# Fitting a nanobody to a charged helical face of proteasome subunit p27

This site poses a problem of mixed chemistry. Its largely helical surface sets acidic and basic side chains beside hydrophobic ones, so a binder has to cover nonpolar surface without stranding the neighbouring charges. The target is the probable 26S proteasome regulatory subunit p27 from Torulaspora, possibly one domain of it, and the binder is a 115-residue nanobody.

Target sequence: MTNVQLNGSLADPWIVEQVANLEQLSLPQVLELKSHIESELDRNFDRLKGHGADLSSPLITEDGFPRQDIDVLEVRLLRNYLNMLRNDLRAVIDRSQPLLATHSSLPVASQTTSTPTAFAEIYGLIPRSPMHSAGCQNGDKLVSVASVNATNHSNLSFLQQTIQGNANVALPLRILREGQVLDLTVTPTDTWGGSGLLGARFKLI

Starting nanobody: QVQLVESGGALVQPGGSLRLSCAASGFTSRYFDTRWYRQAPGKEREWVAGMPAGSDSTSYEDSVKGRFTISRDDARNTVYLQMNSLKPEDTAVYYCNVNMFRDYWGQGTQVTVSS

Folding the sequences together gives this model.
């Protein structure tokens, strides 16, 4: 078995390419990428452990000399690769959450006896839009989006500002439908083929 | 989706022991650094113990060394804090933390050491 120990040579070119295109991947492609990254993490954590090392323990003695019981160069290469993979995995998990919510979405009703104050009604909902994919319907009453609510929406201007500032970010969405509070997730995007970041209109109530 | 749920806090007498649990869901905790923090009344939250990603190594704040042990059960995706020889100054709300593109915190579990 020959170990490859060149800077950058540990990087899996397929993982690098898929991560570079992460925002364009379908849900199956994101899940395949995640599985590959986790397999690489497991394999290379095992290699690091086999060298008697971990991600953070010092590689020098208290006297300032390199440890003599490990291959310090290979351990540093493995640490760098593992940290790259962990950063990639964090990005992939973040990307997968809105895709999973959209793919498996029937809205889950929240059956709390609360006094939520809605401030807008959703109408003009466009099929396959971000709001439609999140599980919204025409006639739903908007209770909150992220930090925007009935007390601070500023005639919807703060809502618009919040949506524009969070393109491609999964946002918590609370609506009122037929007296029930529903907690949904919406990701504003401009890549869905229609106009705007959400694909719905709002009217003040 | 990404959640941390602590349990195991209780009222105990000085010298007693407790084991706290932090159940993780929505991610695999062994790939990320896991830490315990605590916050006593009127004080800032302080770090207590840590376990780095992919490692069995552990680190501890000086006042708990030798008394507290952080550990991990990968099959249950759960992190533990075994607390022995408890003292009144260990009284605090204990929090589990994981850093994964932002800090994730559990709800906290109250530990009270009092006779």
């Amino acid at each position: 078995m020959t170990n490859v120990q060149l800077n950058g040579s540990l990087a899996d070119p397929w993982i690098v390419e898929q991560v570079a295109n992460l925002e364009q991947l379908s849900l199956p492609q994101v899940l395949e990428l995640k599985s590959h990254i986790e397999s690489e993490l497991d394999r290379n954590f095992d290699r690091l452990k086999g060298h008697g090392a971990d991600l953070s323990s010092p590689l020098i003695t208290e006297d300032g000399f390199p440890r003599q019981d490990i291959d310090v160069l290979e351990v540093r290469l493995l640490r760098n690769y593992l940290n790259m993979l962990r950063n990639d995995l964090r990005a992939v998990i973040d990307r997968s959450q809105p895709l999973l919510a959209t793919h498996s979405s029937l809205p889950v009703a929240s059956q709390t006896t609360s006094t939520p104050t809605a401030f807008a009604e959703i109408y003009g909902l466009i099929p396959r839009s971000p709001m439609h994919s999140a599980g919204c319907q025409n006639g739903d009453k908007l209770v909150s989006v992220a930090s925007v609510n009935a007390t601070n929406h500023s005639n919807l201007s703060f809502l618009q500002q919040t949506i524009q500032g969070n393109a491609n970010v999964a946002l918590p969405l609370r609506i009122l439908r037929e007296g029930q509070v529903l907690d949904l997730t919406v990701t504003p995007t401009d890549t869905w083929g229609g106009s705007g970041l959400l694909g719905a209109r709002f009217k003040l109530i | 989706q990404v959640q941390l749920v602590e349990s195991g806090g209780a009222l105990v007498q000085p010298g007693g022991s407790l084991r706290l649990s932090c159940a993780a869901s929505g991610f695999t905790s062994r790939y990320f650094d896991t830490r315990w923090y605590r916050q006593a009344p009127g004080k800032e939250r302080e770090w207590v113990a840590g376990m780095p990603a992919g490692s069995d190594s552990t680190s501890y704040e000086d006042s708990v060394k030798g008394r507290f042990t952080i550990s991990r059960d990968d099959a249950r995706n759960t992190v533990y804090l075994q607390m022995n020889s408890l003292k009144p100054e260990d009284t605090a709300v204990y929090y589990c933390n994981v850093n994964m593109f932002r800090d994730y915190w559990g709800q906290g579990t109250q530990v009270t050491v009092s006779s």

Residues are numbered sequentially along each chain, not by an antibody scheme. All structures are computed rather than measured, and every verdict on binding is a prediction drawn from the modelled interface. Each mutant is made from, and compared with, the best design so far, called the incumbent.

## p.Phe32Asp

The binder's Phe32, in CDR1, packs against the target's Leu89 and Arg90. As I read the prediction, p.Phe32Asp is a loss for binding. Asp32 forms a salt bridge with target Arg86, but the pose shifts and binder Met100 loses target Ile93. The new charge pair probably cannot repay the lost ring packing.

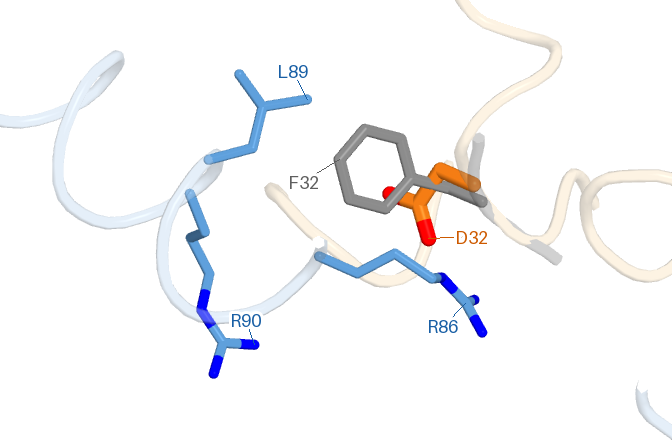
p.Phe32Asp beside Arg86, Leu89 and Arg90, with the old side chain in gray, the new one in orange and target residues in blue. Here and below, any dashes link polar atoms that lie close in one sampled model; a bond that most other predictions lack is treated as absent in the text.

## p.Arg102Tyr

The binder's Arg102, in CDR3, has no steady contact with the target. In the model, p.Arg102Tyr appears to compromise binding. The tyrosine only grazes target Asp94, and the pose moves. The contacts offer no clear explanation.

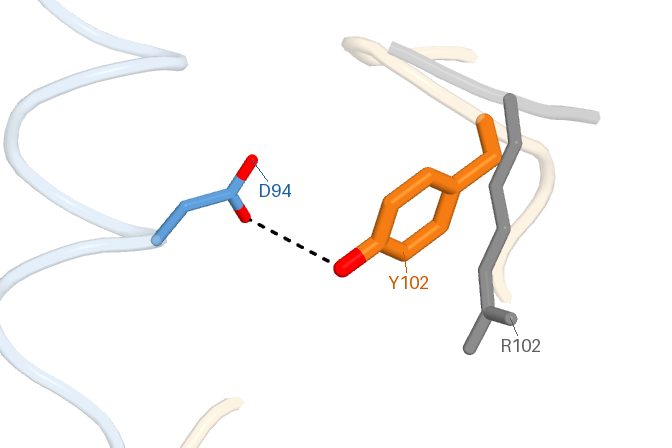
p.Arg102Tyr with the target's Asp94.

## p.Tyr31Asn

The binder's Tyr31, in CDR1, lies against target Glu38, Leu41, Asp42, Phe45 and Leu89. It hydrogen-bonds to Asp42 and the Glu38 backbone, and through its own backbone to Arg86. Comparing p.Tyr31Asn with the incumbent on predicted binding, the advantage goes to the incumbent by a wide margin. The mutant finds no reliable pose, plausibly because asparagine cannot stand in for the aromatic ring.

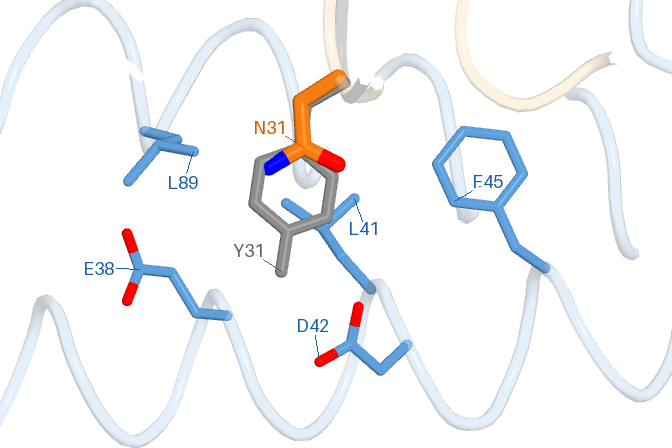
p.Tyr31Asn laid onto the earlier design's pose, with target Glu38, Leu41, Asp42, Phe45 and Leu89.

## p.Arg30Glu

The binder's Arg30, in CDR1, forms a salt bridge with target Asp42. With p.Arg30Glu, predicted binding weakens sharply. No convincing placement emerges, and the reversal would be expected to turn attraction to Asp42 into repulsion.

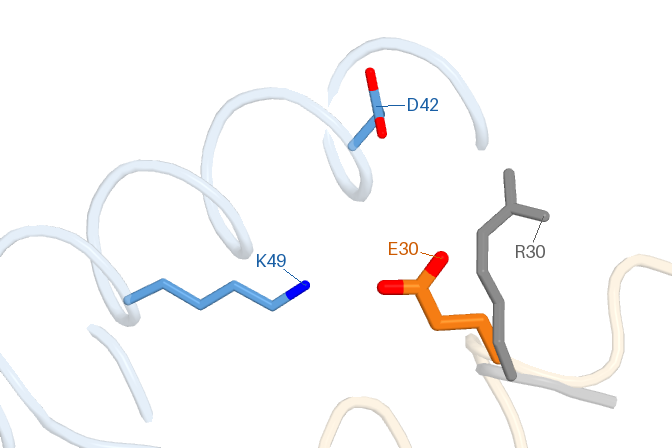
p.Arg30Glu with the target's Asp42 and Lys49.

## p.Arg30Gln

Here the arginine that pairs with target Asp42 gives way to a neutral amide. To my eye, p.Arg30Gln is a large predicted loss for binding. The pose is again uncertain. Since glutamine brings no repelling charge, both mutants at this position probably suffer from losing the arginine's salt bridge.

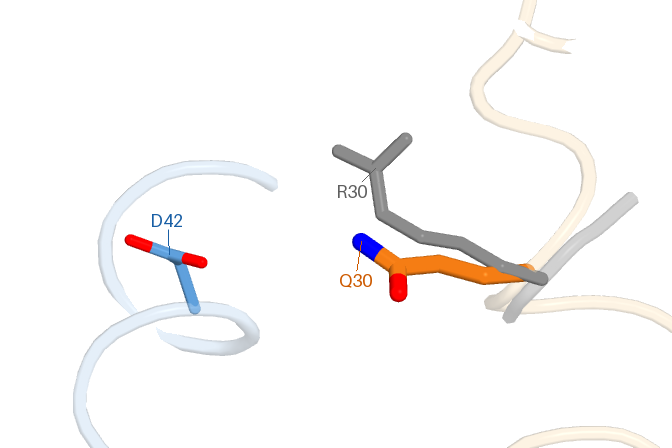
p.Arg30Gln with the target's Asp42.

## p.Tyr31Asn/p.Met100Glu

This mutant replaces the binder's Tyr31, on the patch around target Leu41 and Phe45, along with CDR3 Met100, which rests on target Arg90 and Ile93. By the calculation, p.Tyr31Asn/p.Met100Glu appears to compromise binding severely. The complex has no dependable pose. Asn31 alone does the same, so little can be learned about Glu100.

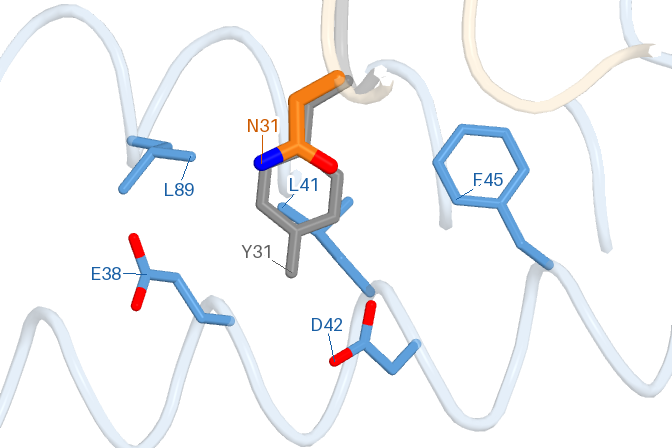
p.Tyr31Asn from the double mutant, laid onto the earlier design's pose, with target Glu38, Leu41, Asp42, Phe45 and Leu89.

## p.Thr28Arg

The binder's Thr28, in CDR1, only brushes target Glu38. Setting p.Thr28Arg against the incumbent, the predicted binding advantage goes to the mutant. The pose adjusts, and Arg28 forms a salt bridge with target Asp42. A long cationic side chain likely reaches acidic surface that threonine cannot use. The mutation is carried forward.

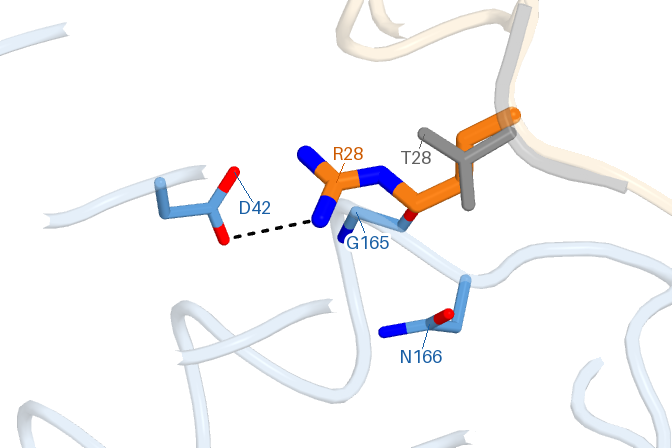
p.Thr28Arg, with the old binder laid onto the new pose, near target Asp42, Gly165 and Asn166.

## p.Tyr31Val

The binder's Tyr31 still spans the target patch from Glu38 to Phe45 and across to Leu89. With p.Tyr31Val, modelled binding weakens. Valine keeps only the packing on Leu41 and the backbone hydrogen bond to Arg86.

In the shifted pose, binder Arg28 meets target Glu38, and salt bridges join binder Arg30 to target Asp46 and binder Asp56 to target Lys49. Meanwhile, CDR3 gives up packing on target Ile93 and Arg90. The added charge pairs apparently do not make up for the missing ring.

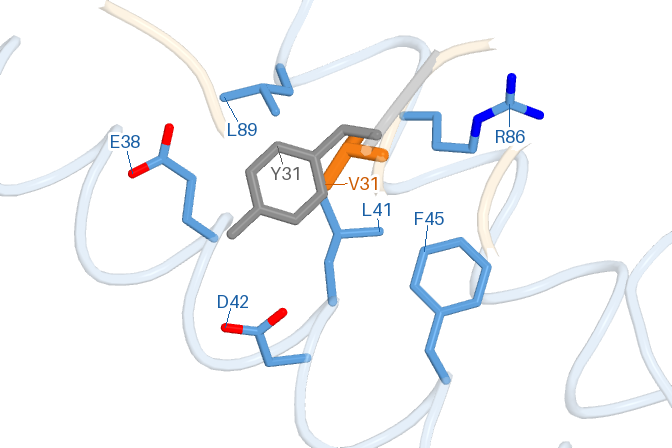
p.Tyr31Val with the target's Glu38, Leu41, Asp42, Phe45, Arg86 and Leu89.

## p.Tyr31Phe

This mutation removes only the hydroxyl from binder Tyr31, whose hydrogen-bond partners include target Asp42 and the Glu38 backbone. The way I see the model, p.Tyr31Phe is a gain for binding. Phe31 gives up those two bonds and the Leu89 contact, but still packs on Glu38, Leu41, Asp42 and Phe45 and keeps its backbone bond to Arg86.

The Arg30 and Asp56 salt bridges seen with valine appear here too. The ring seems to be what counts, and dropping the hydroxyl may leave Asp42 freer for the binder's arginines. Phe31 joins Arg28 in the incumbent.

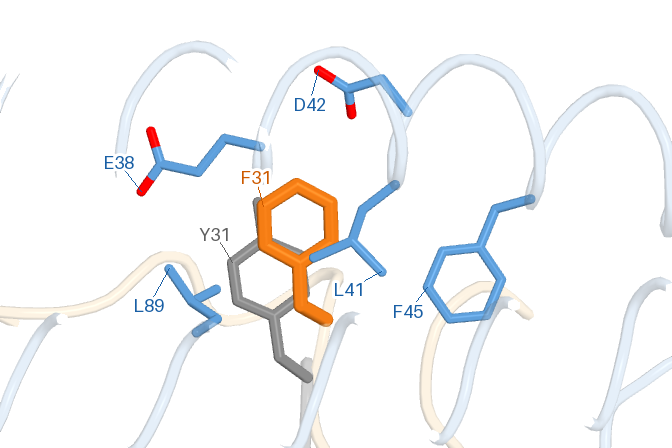
p.Tyr31Phe with the target's Glu38, Leu41, Asp42, Phe45 and Leu89.

## p.Phe32Asp alongside Arg28 and Phe31

In this background, the binder's Phe32 packs on target Leu89 alone. According to the prediction, p.Phe32Asp appears to compromise binding here as well. The aspartate again pairs with target Arg86 as the pose moves. The repeat suggests that covering Leu89 is worth more than this salt bridge.

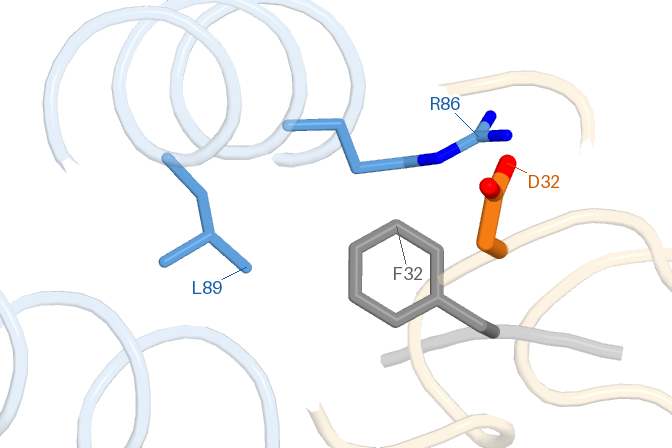
p.Phe32Asp with the target's Arg86 and Leu89.

## p.Phe101Leu

The binder's Phe101, in CDR3, now rests against target Arg86, Asn87 and Arg90. Between p.Phe101Leu and the incumbent, predicted binding is about a tie. Leucine packs on Arg90 and Asp94. Binder Val2 gains a backbone hydrogen bond to target Gln97, while binder Asp56 loses its bridge to target Lys49. A nonaromatic hydrophobe seems adequate here, but the incumbent keeps Phe101.

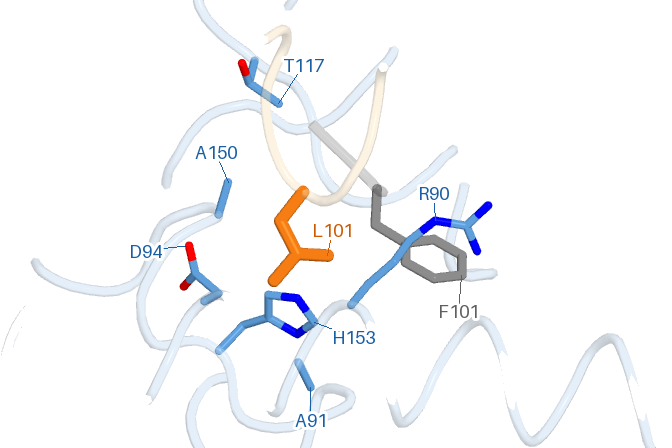
p.Phe101Leu, with the old binder laid onto the new pose, showing target residues including Arg90, Ala91 and Asp94.

## p.Phe31Leu

The binder's Phe31 covers target Glu38, Leu41, Asp42 and Phe45. With p.Phe31Leu, computed binding falls steeply. Leucine retains the backbone bond to Arg86 and all of that packing except on Asp42. The pose shifts, and binder Arg28 picks up target Glu38. Hydrophobicity alone seems unable to replace a flat ring, though such modest contact changes do not explain the size of the drop.

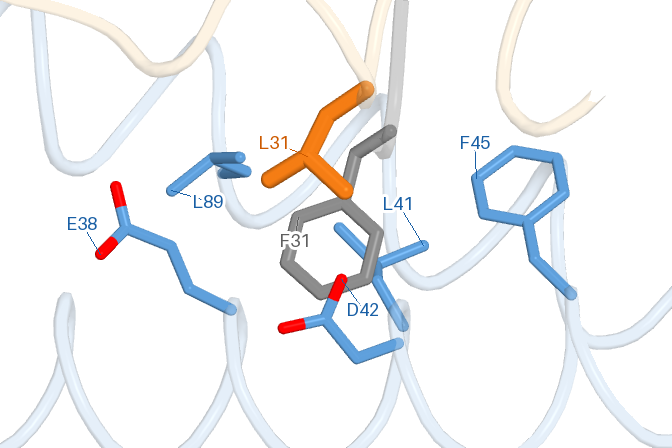
p.Phe31Leu with the target's Glu38, Leu41, Asp42, Phe45 and Leu89.

## p.Phe32Trp/p.Pro52Glu

The binder's Phe32 touches target Leu89, while Pro52, in CDR2, makes no lasting contact. I read p.Phe32Trp/p.Pro52Glu as a predicted gain for binding. Trp32 spreads across target Arg86, Leu89 and Arg90. Glu52 packs on the target's loop residues Asp54 and Leu55 and hydrogen-bonds to its Ser56 and the Leu55 backbone.

Broader ring coverage and the new loop contacts may both help, despite a like charge near target Asp54 and the loss of binder Asp56's bridge to target Lys49. Neither mutation is tested alone, so neither can take the credit. Both are carried forward.

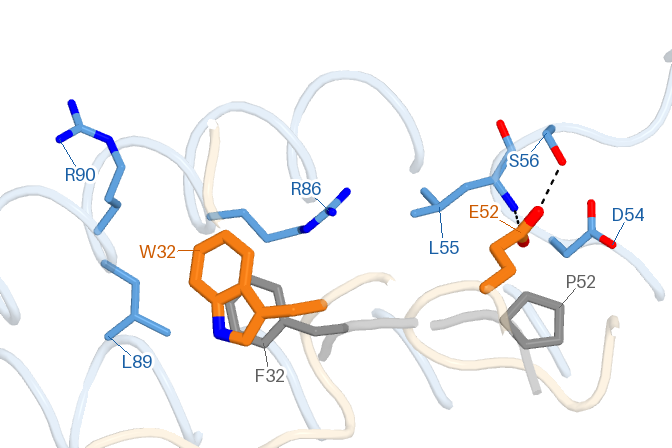
p.Phe32Trp/p.Pro52Glu with the target's Asp54, Leu55, Ser56, Arg86, Leu89 and Arg90.

## p.Ala53Thr/p.Ser55Arg

In CDR2, binder Ala53 lightly touches target Phe45, Leu55 and Arg86, and binder Ser55 skims target Asp54. As modelled, p.Ala53Thr/p.Ser55Arg appears to compromise binding badly. Thr53 keeps the same faint contacts, and Arg55 finds no steady partner. Binder Glu52 loses its packing on target Asp54 and its bond to the Leu55 backbone. The added bulk may unseat CDR2, but which mutation is responsible remains open.

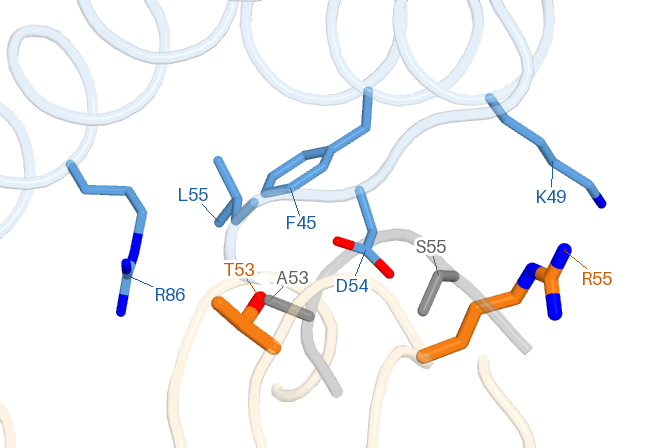
p.Ala53Thr/p.Ser55Arg with the target's Phe45, Lys49, Asp54, Leu55 and Arg86.

## p.Gly26Tyr/p.Tyr104Phe

The binder's Gly26, in CDR1, makes glancing contact with target Lys34, Ile93, Ala167 and Val169, and Tyr104, in CDR3, grazes target Asp94. For predicted binding, p.Gly26Tyr/p.Tyr104Phe against the incumbent is roughly a draw. Tyr26 packs on target Lys34, Ile93 and Leu100, with a backbone hydrogen bond to Lys34 and another bond to Ser96. Phe104 has no steady contact, and binder Phe101 gains Ile93. The contacts do not show why this extra surface yields nothing, and neither mutation is kept.

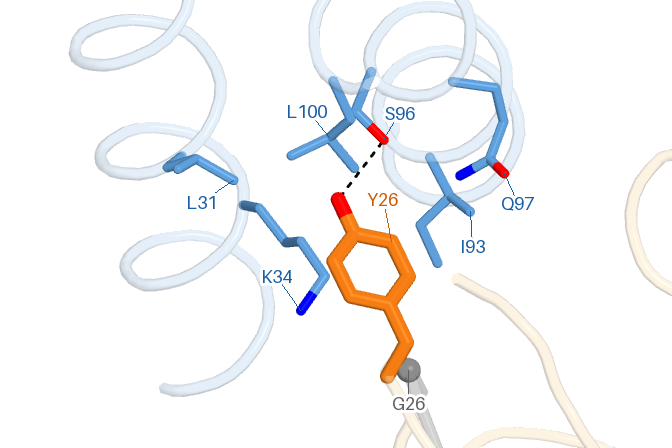
p.Gly26Tyr, with the old binder laid onto the new pose, showing target residues including Lys34, Ile93, Ser96 and Leu100.

## p.Tyr104Phe

This mutant changes only binder Tyr104, with its faint touch on target Asp94. With p.Tyr104Phe, predicted binding holds steady. Phe104 has no stable partner, and binder Phe101 trades target Arg90 for Ile93. The hydroxyl looks dispensable, which also suggests that Tyr26 adds little net benefit in the double mutant. The incumbent stays.

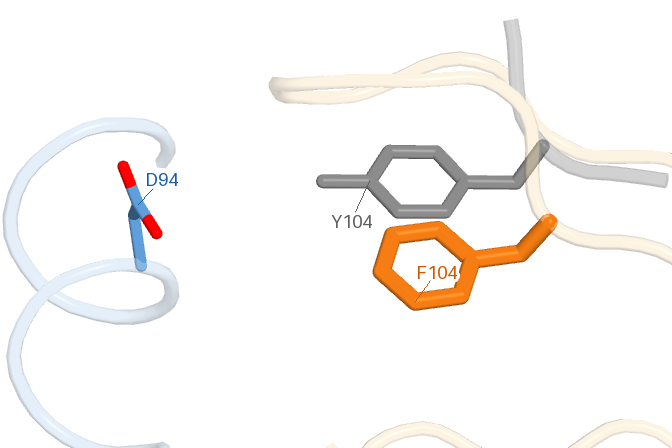
p.Tyr104Phe with the target's Asp94.

## p.Phe31Ser

The binder's Phe31 packs on target Glu38, Leu41, Asp42 and Phe45, with its backbone bonded to Arg86. On my reading, p.Phe31Ser is a predicted loss for binding. Serine only skims the patch, although binder Arg28 gains target Glu38 and binder Ala53 gains target Phe45. The absent ring is again the likely cause. Why serine and valine cost less than leucine and asparagine is unclear, and their backgrounds differ.

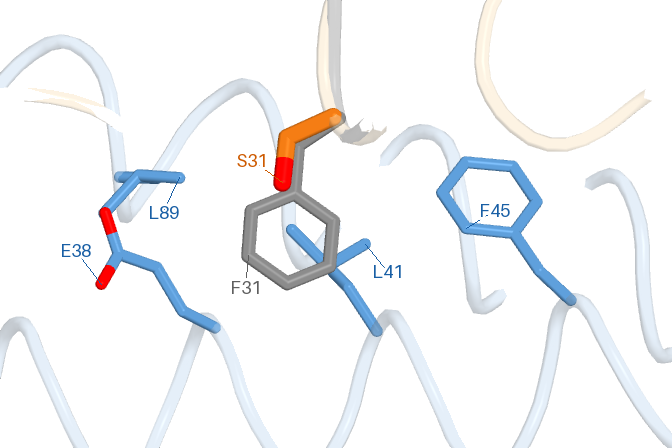
p.Phe31Ser, with the old binder laid onto the new pose, near target Glu38, Leu41, Phe45 and Leu89.

## The resulting design

The best design overall carries p.Thr28Arg/p.Tyr31Phe/p.Phe32Trp/p.Pro52Glu. It is predicted to bind far better than the starting nanobody, and its interface is modelled with confidence.

Final sequence: QVQLVESGGALVQPGGSLRLSCAASGFRSRFWDTRWYRQAPGKEREWVAGMEAGSDSTSYEDSVKGRFTISRDDARNTVYLQMNSLKPEDTAVYYCNVNMFRDYWGQGTQVTVSS

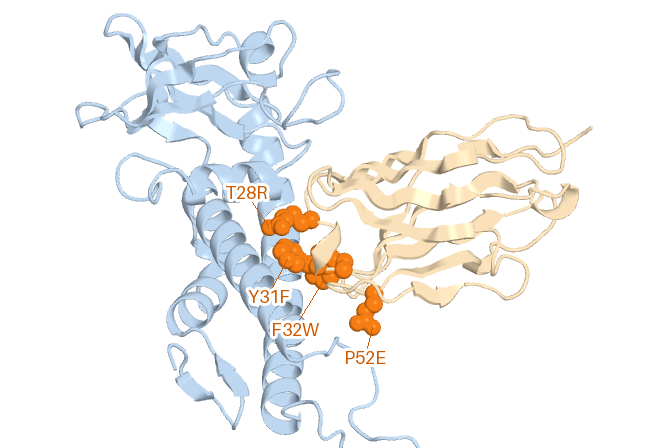
The whole final complex, with the target in pale blue, the binder in pale orange and the side chains that differ from the start as orange spheres.

## What this target wants from a binder

The predictions favor an interface built around CDR1. Binder position 31 needs an aromatic ring over target Leu41 and Phe45, with phenylalanine preferred to tyrosine. Beside it, they favor arginines at 28 and 30, both paired with target Asp42, and Arg30 also reaching Asp46.

At binder position 32 they favor an aromatic side chain on target Leu89. Tryptophan there, together with Glu52 against the target loop from Asp54 to Ser56, is the best combination seen. In CDR3, Met100 and Phe101 supply packing on target Ile93 and Arg90, with leucine tolerated at 101 and phenylalanine at 104.

The predictions argue against removing the positive charge at 30, using a nonaromatic residue at 31, trading the ring at 32 for aspartate, putting tyrosine at 102, or combining Thr53 with Arg55. They also give no reason to prize a new salt bridge that comes at the expense of the aromatic packing in CDR1.